Scientist: A tryptophan sits among the strands of this site, with histidines and acidic residues nearby. The target is a DUF4352 domain-containing protein from an unclassified Streptomyces, and the binder is a 63-residue minibinder.

Target: MRTRVTVAIAALLVATLAACNNTGSGEDNKATPKPSQSPTAATSTAPSEHLTFNKGYTWPDGLNVSVIDARVSTYYDEAPQAGYTGFRVLLYVSNEGQKPVDLHGVTLLVDGATTGGEALHRTFESGSKPLEGQLAPGTGSNFTDDWSMKTEYGKRIVVRVQRVADYSGQDFPEFTGDVTG

Starting binder: QLPDIDFDALKDEEEGQAVLQYIVDRYAIFLANLTPENKKNIRRLKELFRELQHWRRRRAAAQ

Predicted starting complex, target first:
Amino acid sequence: MRTRVTVAIAALLVATLAACNNTGSGEDNKATPKPSQSPTAATSTAPSEHLTFNKGYTWPDGLNVSVIDARVSTYYDEAPQAGYTGFRVLLYVSNEGQKPVDLHGVTLLVDGATTGGEALHRTFESGSKPLEGQLAPGTGSNFTDDWSMKTEYGKRIVVRVQRVADYSGQDFPEFTGDVTG
Amino acid sequence: QLPDIDFDALKDEEEGQAVLQYIVDRYAIFLANLTPENKKNIRRLKELFRELQHWRRRRAAAQ
Repeated sequence: MRTRVTVAIAALLVATLAACNNTGSGEDNKATPKPSQSPTAATSTAPSEHLTFNKGYTWPDGLNVSVIDARVSTYYDEAPQAGYTGFRVLLYVSNEGQKPVDLHGVTLLVDGATTGGEALHRTFESGSKPLEGQLAPGTGSNFTDDWSMKTEYGKRIVVRVQRVADYSGQDFPEFTGDVTG
Repeated sequence: QLPDIDFDALKDEEEGQAVLQYIVDRYAIFLANLTPENKKNIRRLKELFRELQHWRRRRAAAQ
């Protein structure tokens, strides 16, 4: 998929970060020990936990996720390019909190663990169960997310599970494991 | 009405952060009202979010 040109969003640039940064008001030397130091981590891509498949991660609101496995898939509606391996990630999601959670805001990012090479998100209709809908408190279900990756990147992958509504991106797990099959 | 974003044209982390903020803000709007059109918009936002995260990783690797 190619993204076309438009960078009009730059006007929303975080100029406030720069402005927060510079003004000592002339008090000596500790002009900037402000507790309101912006969480510069808002630009961080580092996960809050590094996990393996079948381990659980729980957000503060009680949403719990685990990557169960990733299996080579041969039932594509669209065959991957030559030199790519398609696979399906199986994710268990449970709502251990007290309010319904919309799963539309949950997304995965997959990369090769050995090379760091990017996997490509795919849409396979057969047998898929995408992250969508509401998950009621006290319930859990399995979901699938489909990917392809250059075969030369090997079979070890890192699956990052993020909630896009958390615009810092800091509170998320990464799950490492192997594509099997 | 989600814009096309040319991630290869993003020049620095400030532009990346602006894109992230835009995506997060639009997610909140669409999640508050899940019409069929807004479900499509959410799928597109998920694509943009993945592209942004790949862009950030490529920048970090190039440094």

How do they meet?

Colleague: The binder's second helix crosses the strands, with its R50 against that tryptophan, the target's W147. Its first helix lies by the target's H104, G105, V164 and A165. All structures and binding outcomes here are computer predictions, with no experiment behind them.

Scientist: Each step mutates the parent, the best binder so far. What does F49Y do?

Colleague: It is predicted to improve binding. In the second helix, F49 rests against the target's T107, Q162 and V164. Tyrosine keeps the latter two contacts and adds a hydrogen bond to Q162, though the binder moves and its R56 and R57 each lose a contact. A ring with a hydroxyl probably suits this partly polar patch. Y49 is carried forward.

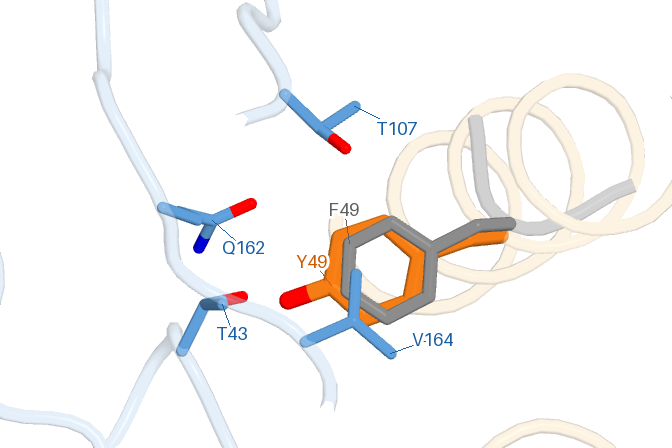
F49Y beside the target's T107, Q162 and V164, with the old side chain gray, the new one orange and target residues blue. Dashes in these pictures mark polar contacts in a single prediction; a bond that most other predictions lack is treated as absent in the text.

Scientist: What about A18R+D25E+L31A, in the first helix?

Colleague: Together they are predicted to improve binding, and this becomes the parent. Position 18 trades the target's A10 and L13 for I9, in a hydrophobic stretch outside the main site. Position 25 has no lasting contact either way, and shrinking L31 gives up the target's H104 for a faint touch on D102. This step alone cannot assign the credit.

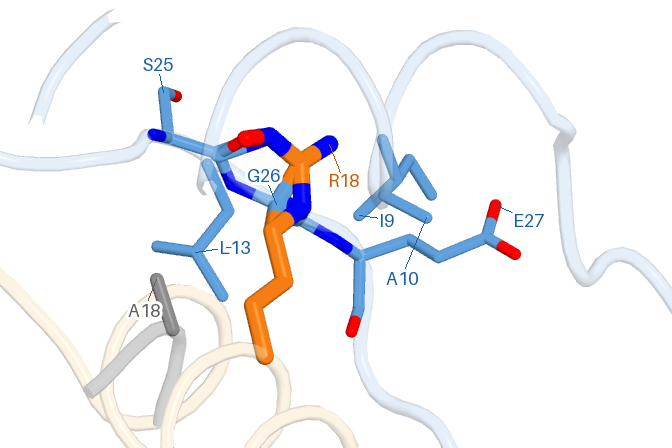
A18R with the target's I9, A10 and L13.

Scientist: And L20M?

Colleague: That mutation is predicted to impair binding. L20, in the first helix, has no regular partner, while methionine reaches the target's S168. The binder resettles, with its V24 also meeting S168 and its Y49 meeting G169. The added contacts don't explain the loss, and leucine stays.

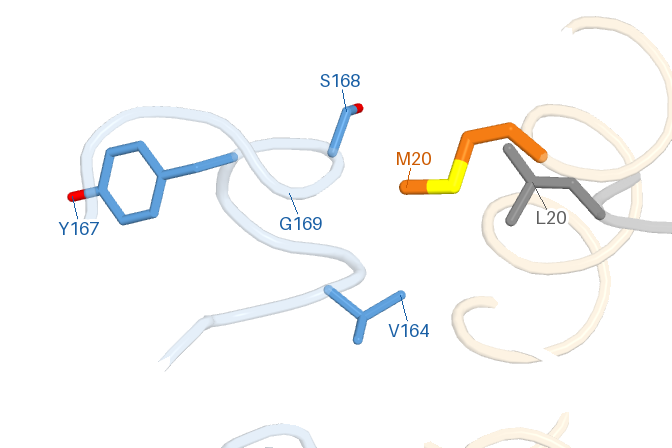
L20M near the target's V164, S168 and G169.

Scientist: How does Y27I fare?

Colleague: It is predicted to impair binding greatly. From the first helix, Y27 hydrogen-bonds to the target's D102 and lies against H104, G105, V164 and A165. Isoleucine keeps only V164, and the second helix loses contacts with the target's T107 and D111. A short, branched side chain apparently cannot bridge the patch as tyrosine does.

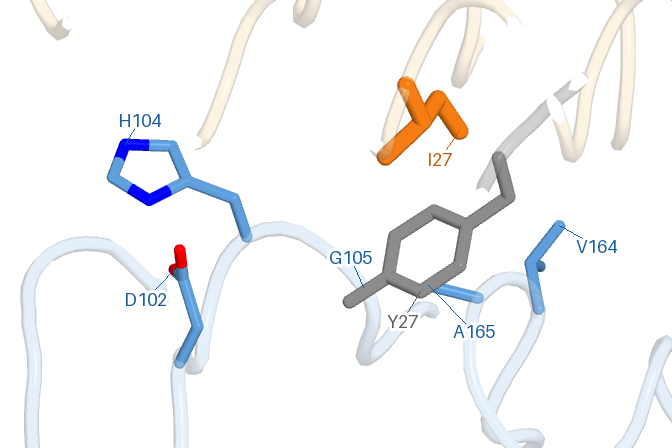
Y27I with the target's D102, H104, G105, V164 and A165.

Scientist: What happens with V24W+R50S+H54V?

Colleague: The combination is predicted to impair binding severely, and no reliable placement emerges. In the parent, V24 only grazes the target's V164. R50 lies along T107, L109 and W147 and hydrogen-bonds to H121, while H54 meets L109 and E118 and hydrogen-bonds to D111. Serine and valine probably lack the reach for those roles, but the bulky tryptophan could also contribute.

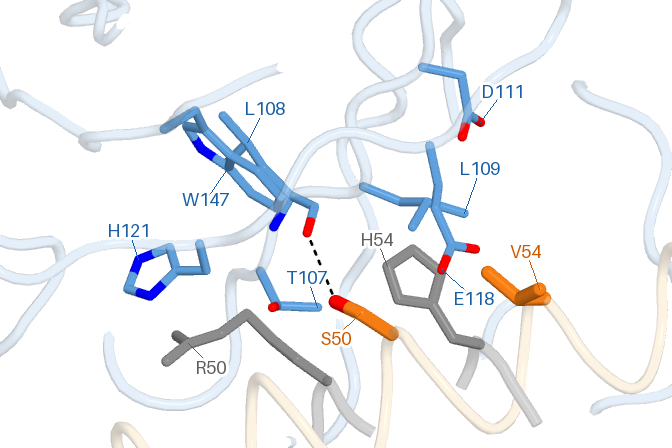
R50S+H54V with the target's T107, L109, D111, E118, H121 and W147.

Scientist: And H54Q alone?

Colleague: It is predicted to impair binding. Glutamine still touches the target's L109 and E118, but the hydrogen bond to D111 goes, and the binder's neighboring Q53, R57 and R58 each lose a contact. Histidine's ring may hold a donor at the right angle for D111, steadying this end of the second helix.

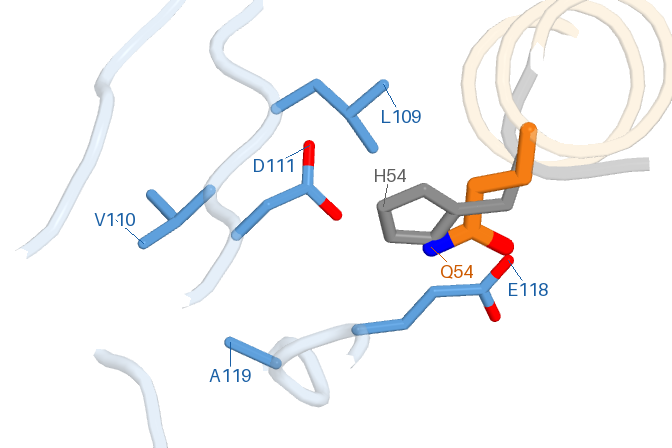
H54Q beside the target's L109, D111 and E118.

Scientist: What comes of E15G+L34F+Y49K?

Colleague: These are predicted to impair binding heavily, leaving the complex uncertain. E15 has no consistent target partner, but glycine can loosen a helix. Phenylalanine enlarges the loop residue beside the target's H104, and lysine removes the ring covering T107, Q162 and V164 in the parent. Any of the three could be responsible.

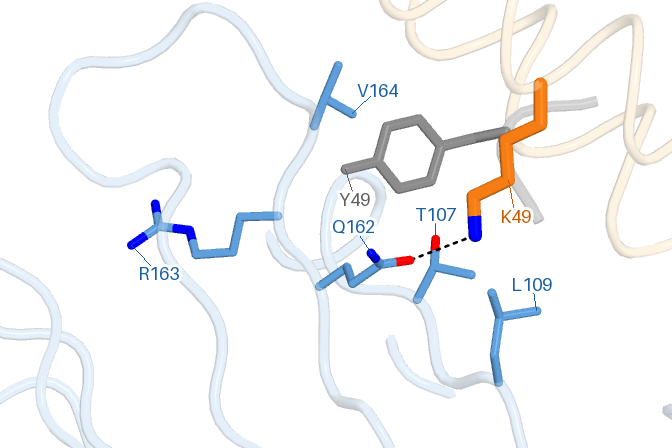
Y49K with the target's T107, Q162 and V164.

Scientist: What does E25F do?

Colleague: A large impairment of binding is predicted. Neither residue keeps a contact with the target, so the contacts offer no explanation, although the binder's position changes. A hydrophobic ring may be unwelcome at this spot on the first helix.

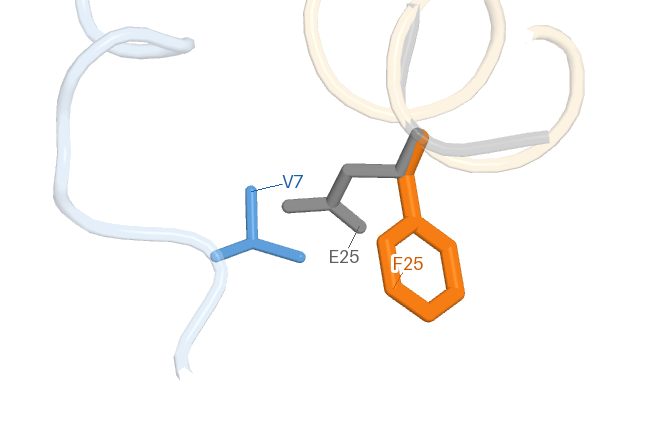
E25F near the target's V7, with the old binder laid onto the new pose.

Scientist: How about P3S+I5F+R18Q?

Colleague: This set is predicted to impair binding. Positions 3 and 5, in the binder's opening loop, stay clear of the target before and after. Position 18 lets go of the target's I9, and the binder's Y27 slips off A165. The three effects cannot be separated here.

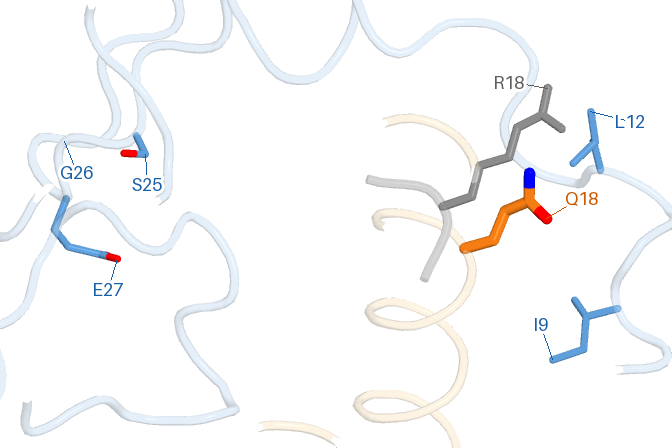
R18Q, one of this step's three mutations, near the target's I9 and L12.

Scientist: And R18Q by itself?

Colleague: It too is predicted to impair binding, so it could account for the previous result. Arginine leans on the target's I9, whereas glutamine just brushes A10. Arginine's longer chain may help, though the contacts show little beyond that one outlying touch.

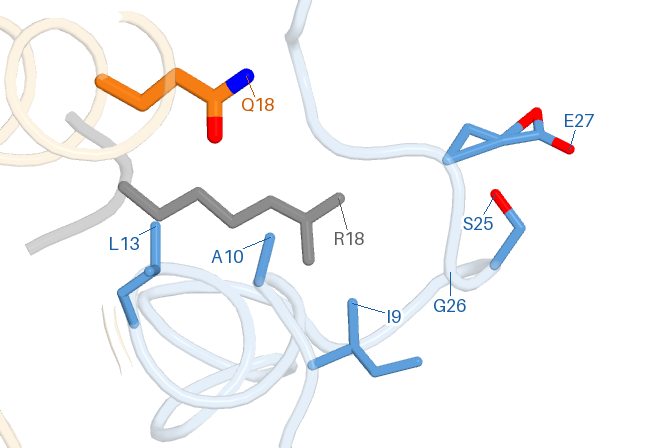
R18Q alone, with the target's I9, A10 and L13.

Scientist: What about Y27M+A28G+H54R?

Colleague: They are predicted to impair binding sharply, and the binder docks differently. M27 lies against the target's I68 and Y92, far from tyrosine's partners. Position 28, previously free, skims N142, and R54 holds none of histidine's contacts. Losing anchors on both helices is a plausible cause, but no single mutation can be blamed.

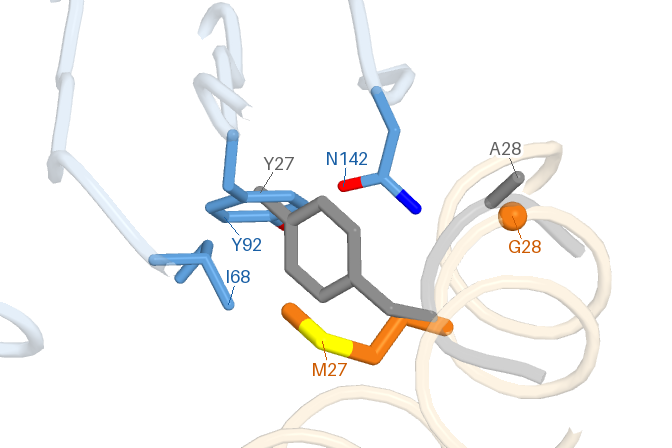
Y27M+A28G with the target's I68, Y92 and N142, the old binder laid onto the new pose.

Scientist: Where does E14V lead?

Colleague: Binding is predicted to be impaired. Neither side chain engages the target, yet the binder moves: its Y22 picks up the target's I9, while its R57 and R58 lose packing against R160 and E118. Valine favors helices less than glutamate does, so the effect may come indirectly through the first helix.

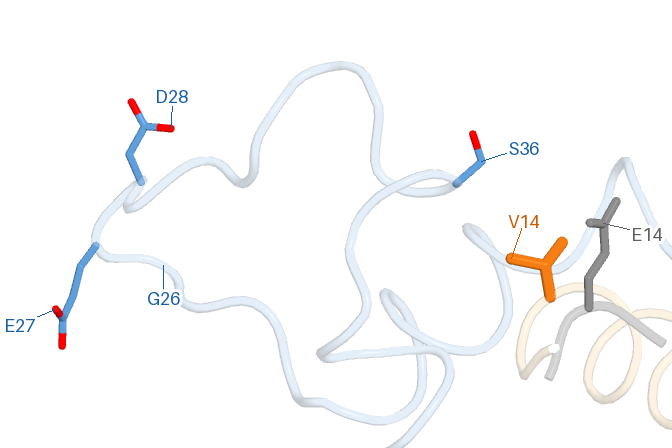
E14V near the target's G26, E27 and D28.

Scientist: What does Y27L give?

Colleague: It is predicted to impair binding badly, with no dependable docked arrangement. Leucine has neither the hydroxyl for the target's D102 nor the flat ring that spans H104 to V164. Taken with isoleucine and the methionine combination, this suggests that hydrophobicity alone is not enough here.

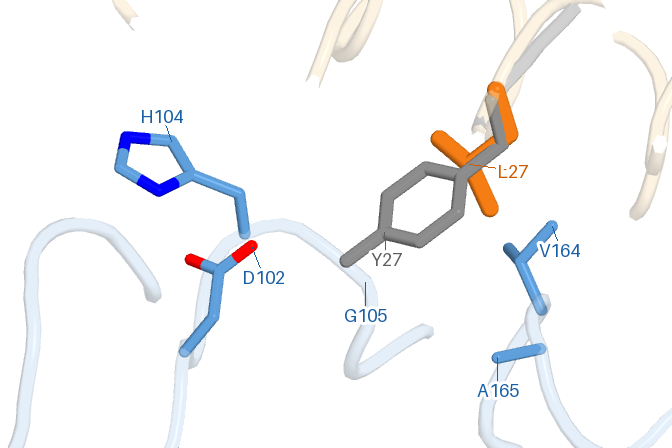
Y27L, laid onto the parent's pose, with the target's D102, H104, G105, V164 and A165.

Scientist: And I23L?

Colleague: That is predicted to improve binding greatly, and it becomes the parent. Both residues make only glancing contact with the target's V164, but the binder adjusts and its Q53 gains packing against Q162. That hardly explains so large a gain. Leucine is the better helix former and may seat the first helix more comfortably.

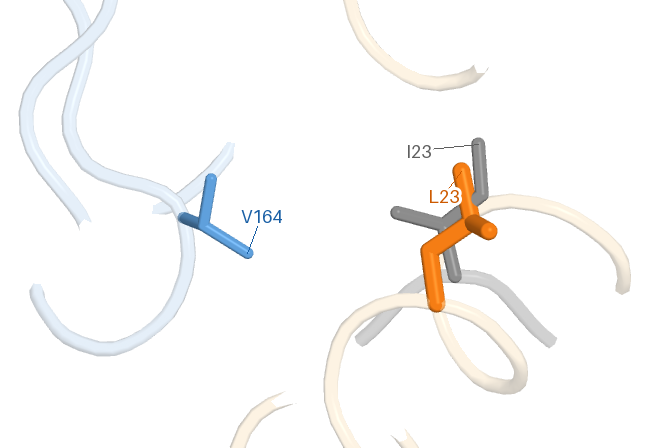
I23L beside the target's V164.

Scientist: What about L34D?

Colleague: The mutation is predicted to impair binding. In the loop between the helices, L34 rests on the target's H104, which aspartate scarcely reaches. The binder's R18 gains the target's L13, evidently without making up the difference. The histidine ring seems to prefer a nonpolar neighbor, and leucine stays.

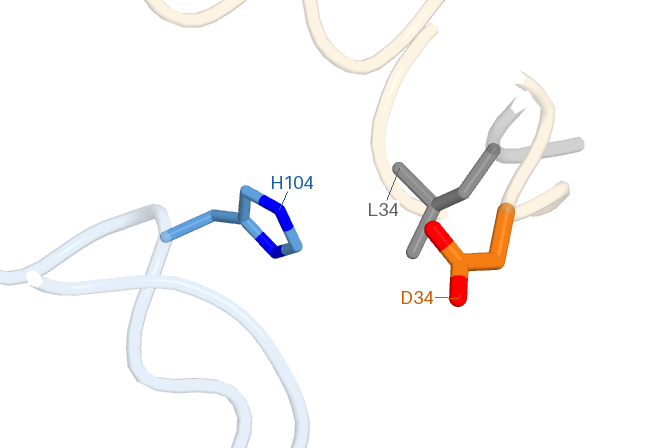
L34D beside the target's H104.

Scientist: Which design comes out best overall?

Colleague: The one carrying A18R+I23L+D25E+L31A+F49Y. It is predicted to bind far better than the start, with a confidently modelled interface.

Its sequence: QLPDIDFDALKDEEEGQRVLQYLVERYAIFAANLTPENKKNIRRLKELYRELQHWRRRRAAAQ

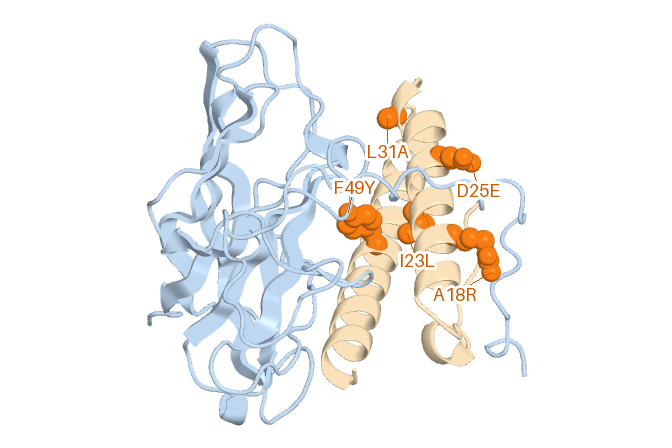
The whole final complex, with the target pale blue, the binder pale orange and side chains that differ from the start as orange spheres.

Scientist: So what does this target want from a binder?

Colleague: The predictions favor two tyrosines, each combining a ring with hydrogen bonding. The binder's Y27 covers the target's G105, V164 and A165 and bonds to D102. Its Y49 covers T107, Q162 and V164 and, in the final model, bonds to the backbone of G169.

Along the second helix, they favor polar side chains with reach: H54 for the target's D111, and R50 across L109, H121 and W147. The binder's K46 bonds to the backbone of H104 and V106, and its R57 and R58 form salt bridges with D111 and E118. Those three and R50 are never mutated alone, so their roles rest mainly on the modelled contacts.

Around this core, the predictions favor leucine at binder positions 20, 23 and 34, and arginine over glutamine at 18. They argue against aliphatic residues at 27, glutamine at 54, aspartate at 34, and replacing the glutamates with valine at 14 or phenylalanine at 25, even though neither position holds on to the target.